Client: The target is a DUF86 domain-containing protein from the Rhizobium/Agrobacterium group.

Target sequence: MTTQGPVYYLDRMQKAADEACLFVRGMNGAAFAGNKLVQSAVAYSLCVIGAAAVELLEKHPEFEPEHPEVRWNELRDMGKRLLFDEASMGVEDLWTAVAHAVPELLSQLEAIRHWRAEGE

Starting nanobody: QLQLVESGGGLVQAGGSMRLSCAASGTIDDYIMGWHRQAPGKQRELVARILDELTAYDDSVKGRFTISRDNTKNTVYLQMNSLKVEDTAVYYCAAVVLSSDRGLSPKEYWGQGTQVTVSS

Here is the predicted structure of the unmutated complex.
């Protein structure tokens, strides 16, 4: 039975989120809509974020109430939708996720890491 | 190059059970793993996918089929219960990962398939 700590899953989420932001760096919504390759890469990254969030909360259920600022349900739902059907999110929703939700998550993940480091 | 080999198919009576296995030639830790099927004269369709603990299923198999993985054996399973004649198909294992070799496109790897025949 694996005993990975919360930091392991938070790192997976952060790495995938960083990659998603890198894939769209310098793009606007119109450029994103015209680039299916980048769209697929972003969808994959969002799946990884959702999967890591699911496993984090399964292994460490106390983490969700400790960090209610994170939209855990939305992350899990997004990951599940994209895992089965990449077309379940239209291009506009996918762009909204990578352009707004992902940067917000990154800010939240950084705050969580800072908070935990100071409490040590 | 990841290679995938399916096994476990065969003839089974309706209402019966069968477990398919997909052995990978290397680590599957970061892959989206999945099962697809193709019935005679039909298009190949997604049956189930798994990434870490996150799973997703086609509505036609929900509650009857279970996808699972054992990363220590680099193997993915599809447990099929309450089988119906309409489940008759060639079942294919698939793996998807982002590749940085020549860009950001996802790379897909496919097995050669295993026949499942459900008789009434």

Consultant: Every statement about binding here, like every structure, comes from prediction rather than measurement.

Client: What does L98F, in the binder's CDR3, do?

Consultant: This mutant is predicted to bind much more tightly, and it becomes the parent sequence. L98 lies against target F23, A41 and Y44, whereas F98 rests on S40, A41 and Y44. Its neighbours join in, with binder V97 reaching target Y44 and binder S100 meeting target F23. The broad aromatic ring probably covers this largely nonpolar helical surface better and helps seat the loop.

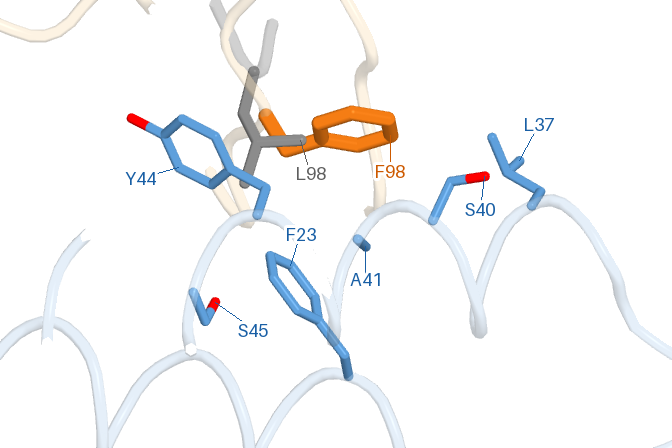
L98F, with the old side chain in gray, the new one in orange, and target residues including F23, S40, A41 and Y44 in blue. The close-ups each come from a single predicted structure, whose polar contacts are dashed; the text goes by what most predictions agree on, which may be fewer bonds.

Client: And V96T, in the same loop?

Consultant: The change is predicted to be harmless but brings no gain, so the parent sequence keeps V96. Valine and threonine are similar in shape, and either one only grazes target Y44. The added hydroxyl finds no partner on the target.

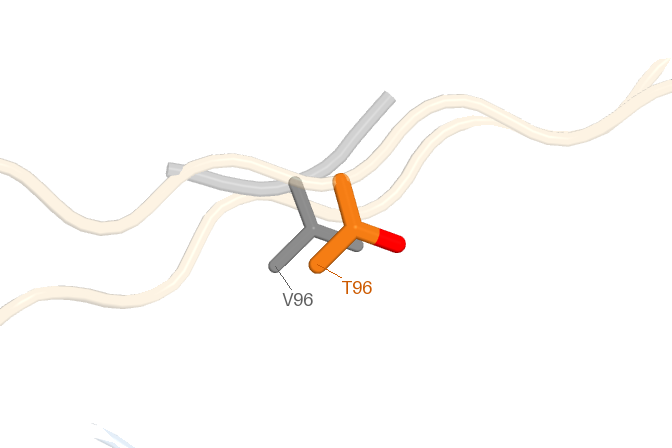
V96T, with no target residue close enough to be drawn.

Client: What about K107Y, further along CDR3?

Consultant: Predicted binding stays about the same, and K107 is retained. Neither lysine nor tyrosine makes a lasting contact with the target, which may be why trading a charge for a ring matters so little.

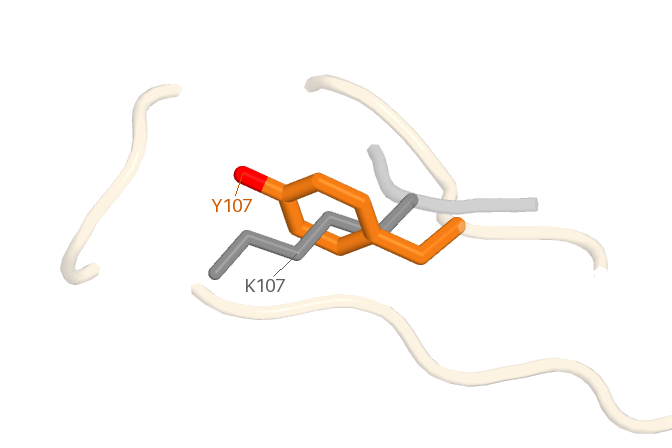
K107Y, with no target residue within drawing range.

Client: How does the binder fare with F98D?

Consultant: It is predicted to bind more weakly, so F98 stays. Aspartate still touches target Y44 but gives up S40 and A41. Binder V97 and S100 lose their contacts with target Y44 and F23, and the salt bridge from binder D30 to target R12 also goes. A short, charged side chain seems a poor substitute for the ring on this patch.

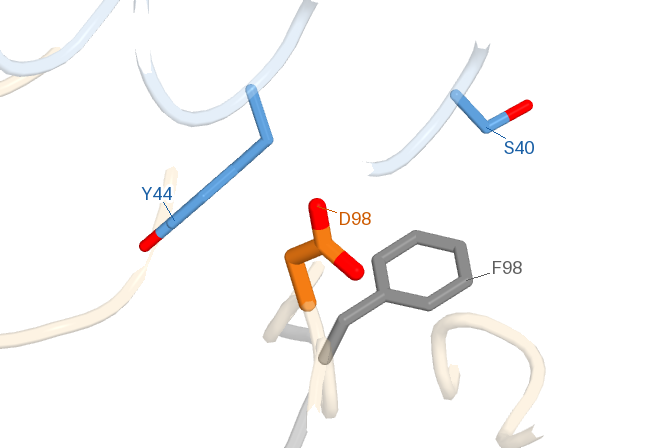
F98D beside target S40 and Y44, with the old binder laid onto the new pose.

Client: Turning to the binder's CDR2, what happens with R49M?

Consultant: The modelled interface deteriorates sharply, and the change is dropped. R49 lies against target L83 and forms a hydrogen bond to its backbone. Methionine is long and flexible too, but its side chain cannot donate that bond. This explanation is an inference, because the mutant cannot be placed reliably on the target.

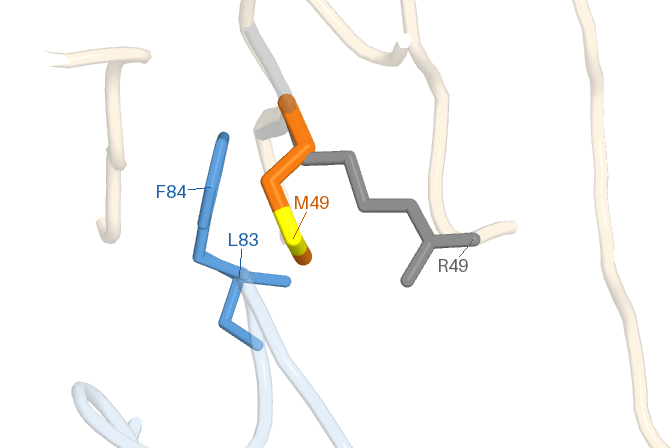
R49M laid onto the parent sequence's pose, near target L83 and F84.

Client: And R49W at that position?

Consultant: This mutant is predicted to bind far more weakly, so R49 remains. Its position on the target is too uncertain for contacts to be read. Tryptophan has a hydrogen bond donor, but its bulky, rigid ring may be unable to present it to the backbone of target L83.

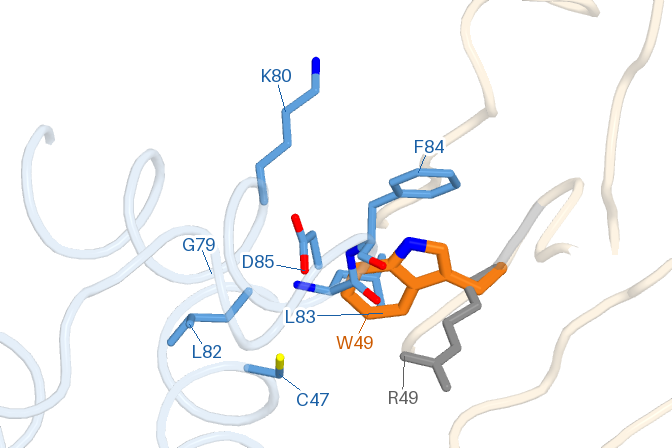
R49W laid onto the parent sequence's pose, among target residues including C47, K80, L83 and F84.

Client: What does D30S do in CDR1?

Consultant: It is predicted to be very harmful and is not kept. Binder D30 forms a salt bridge with target R12 and uses its backbone to hydrogen bond with target Y44. Serine has neither the charge nor the reach of aspartate, which could leave R12 without a partner, though there is no dependable pose to confirm that.

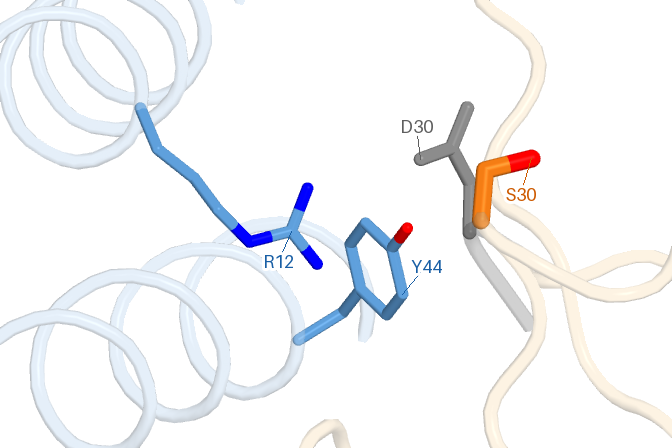
D30S laid onto the parent sequence's pose, beside target R12 and Y44.

Client: How about E53K, in CDR2?

Consultant: The modelled interface improves greatly, and E53K joins L98F in the parent sequence. Binder E53 sits against target E55, putting two negative charges together. Lysine keeps that contact with the opposite charge. Relief of repulsion is the likely benefit, on a stretch of target helix that also carries the acidic E58.

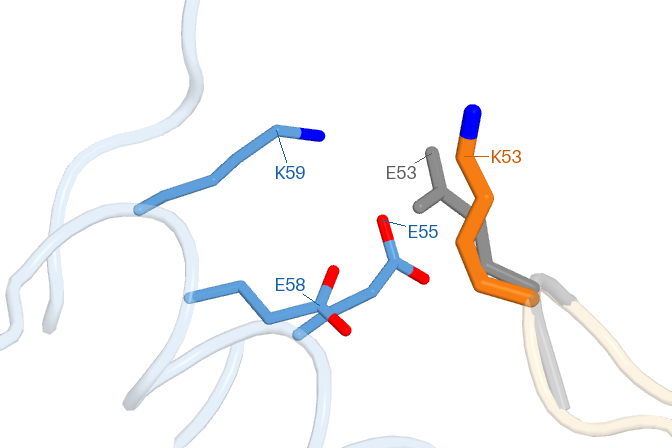
E53K with target E55, E58 and K59.

Client: What does V96T do in this new parent sequence?

Consultant: Here it is predicted to be harmful, so valine stays. Both side chains still only brush target Y44, but the mutant loses a hydrogen bond that the parent sequence has between binder S100 and target E19. Threonine may shift the loop indirectly. A change that looks neutral in one background need not be neutral in another.

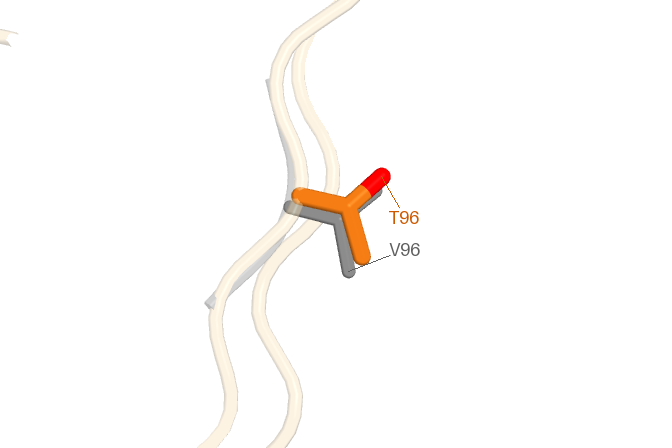
V96T in the binder carrying K53, with no target residue near enough to be drawn.

Client: And the binder change R49V?

Consultant: Much weaker binding is predicted, and the parent sequence stands. No trustworthy pose emerges. Valine is short, branched and nonpolar, so it presumably cannot replace arginine's hydrogen bond to the backbone of target L83.

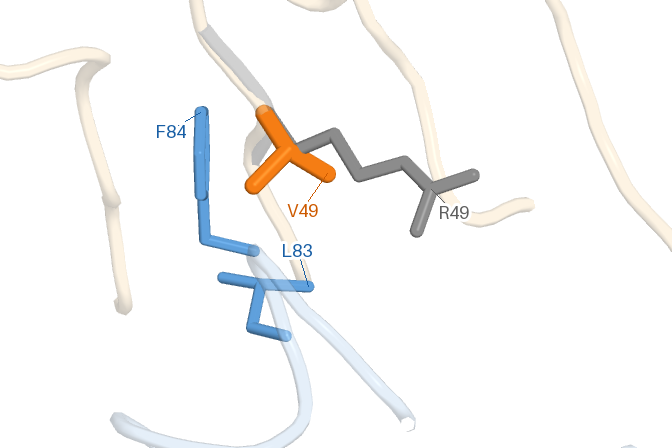
R49V laid onto the parent sequence's pose, next to target L83 and F84.

Client: What comes of Y57W, also in CDR2?

Consultant: The modelled interface is about as good as before, and Y57 is kept. Tyrosine makes only glancing contact with target F84, and the larger tryptophan does no more. Extra aromatic surface seems to offer little at this margin of the site.

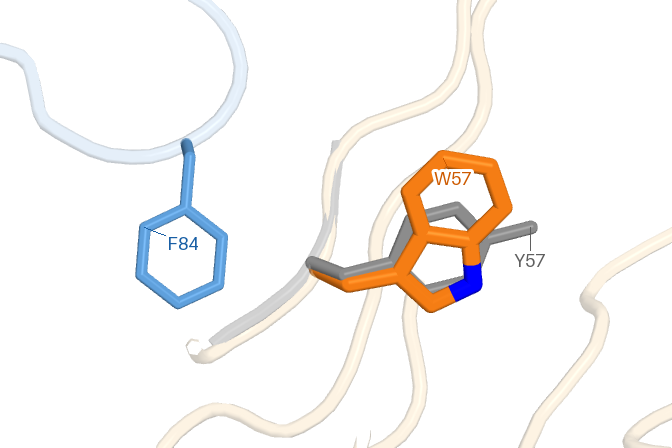
Y57W beside target F84.

Client: What about R49N in the binder?

Consultant: That change is predicted to be harmless, although without a gain R49 stays. Asparagine preserves both the contact with target L83 and the hydrogen bond to its backbone. Set beside methionine, tryptophan and valine, it suggests that this position needs a well-placed donor more than a positive charge or a long side chain.

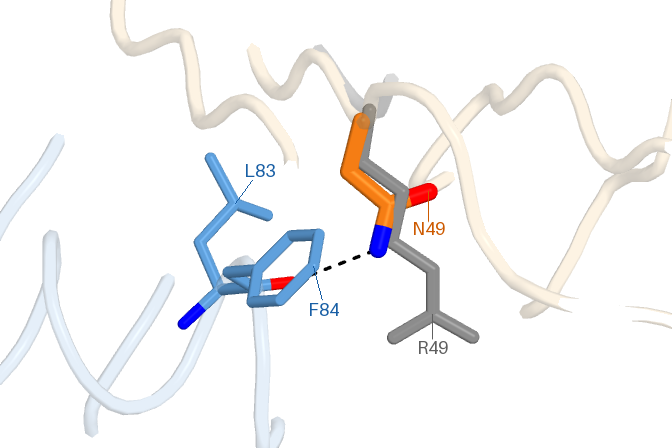
R49N with target L83 and F84.

Client: Back in CDR3, how does F98A fare?

Consultant: The modelled interface deteriorates badly, so phenylalanine is retained. Alanine touches target Y44 but no longer S40 or A41. Binder S100 also loses its hydrogen bond to target E19, and binder L104 leaves target V38. As with aspartate, removing the ring costs contacts elsewhere, suggesting that F98 anchors the loop.

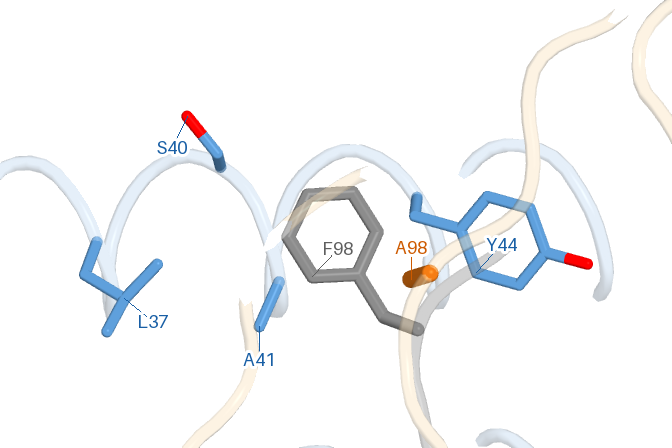
F98A with target L37, S40, A41 and Y44.

Client: And V97R, next to it?

Consultant: This mutant is predicted to bind more tightly and becomes the parent sequence. Arginine lies against target Y44, as valine does, while binder L54 trades target L83 for V54. A long, positively charged side chain can sit favorably on an aromatic ring, but the contacts alone do not settle the reason for the gain.

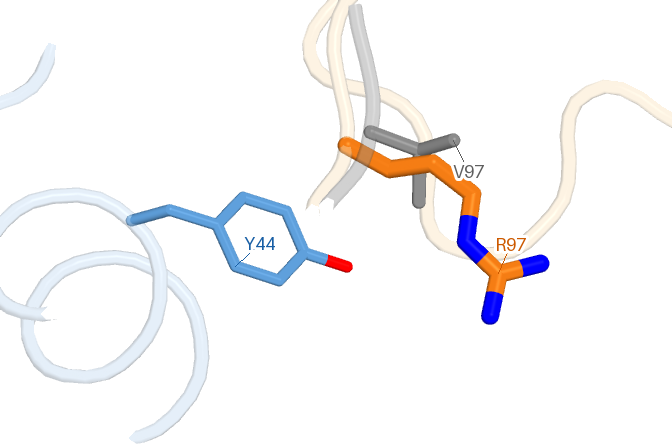
V97R beside target Y44.

Client: What happens with D30Q in CDR1?

Consultant: Predicted binding is essentially unchanged, and D30 stays. Glutamine keeps the backbone hydrogen bond to target Y44 and loses the salt bridge to target R12, which binder D29 takes over. An acid at position 30 therefore looks dispensable when a neighbour can step in. Why serine fares differently is unclear, since both the side chain and the parent sequence differ.

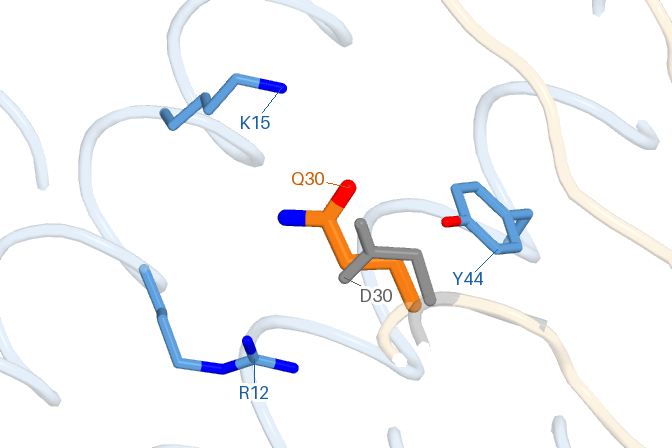
D30Q with target R12, K15 and Y44.

Client: And D52W, in CDR2?

Consultant: It is predicted to be neutral and is not adopted. Binder D52 forms a salt bridge with target R12 and touches A51, but lies near the like-charged E55. Tryptophan instead rests against target R12, A51 and A52. Binder D29 picks up a salt bridge with R12, while binder L54 loses target V54. The gains and losses plausibly cancel.

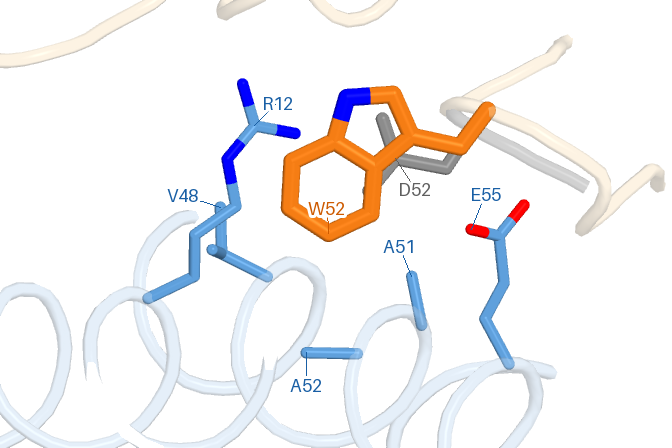
D52W among target R12, V48, A51, A52 and E55.

Client: Which design is best overall?

Consultant: The one carrying L98F, E53K and V97R, which is predicted to bind far more tightly than the starting nanobody and has a confidently modelled interface.

Its sequence: QLQLVESGGGLVQAGGSMRLSCAASGTIDDYIMGWHRQAPGKQRELVARILDKLTAYDDSVKGRFTISRDNTKNTVYLQMNSLKVEDTAVYYCAAVRFSSDRGLSPKEYWGQGTQVTVSS

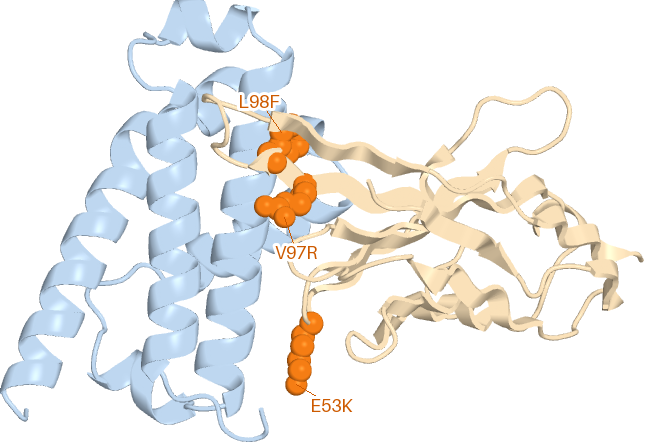
The whole final complex, with the target in pale blue, the binder in pale orange and the side chains that differ from the start as orange spheres.

Client: So what does this target want from a binder?

Consultant: In CDR3, the predictions favor phenylalanine at 98, which in the final model covers target F23, S40, A41 and Y44, and arginine at 97, also against Y44. Binder S100 supports them by hydrogen bonding to target E19. In CDR2, they favor lysine at 53, which in that model touches target E55 and forms a salt bridge with E58, and a donor at 49, arginine or asparagine, for the backbone of target L83. In CDR1, they favor an acid within reach of target R12, supplied by D30 or, with glutamine there, by D29.

Binder I32, L46, L51, L54 and A56 add nonpolar contacts around target C47, A51, L83 and F84, though no mutant tests them. The aromatic changes at binder 52, 57 and 107 bring no predicted gain. The predictions argue against alanine or aspartate at 98, glutamate at 53, methionine, tryptophan or valine at 49, serine at 30 and, once K53 is present, threonine at 96.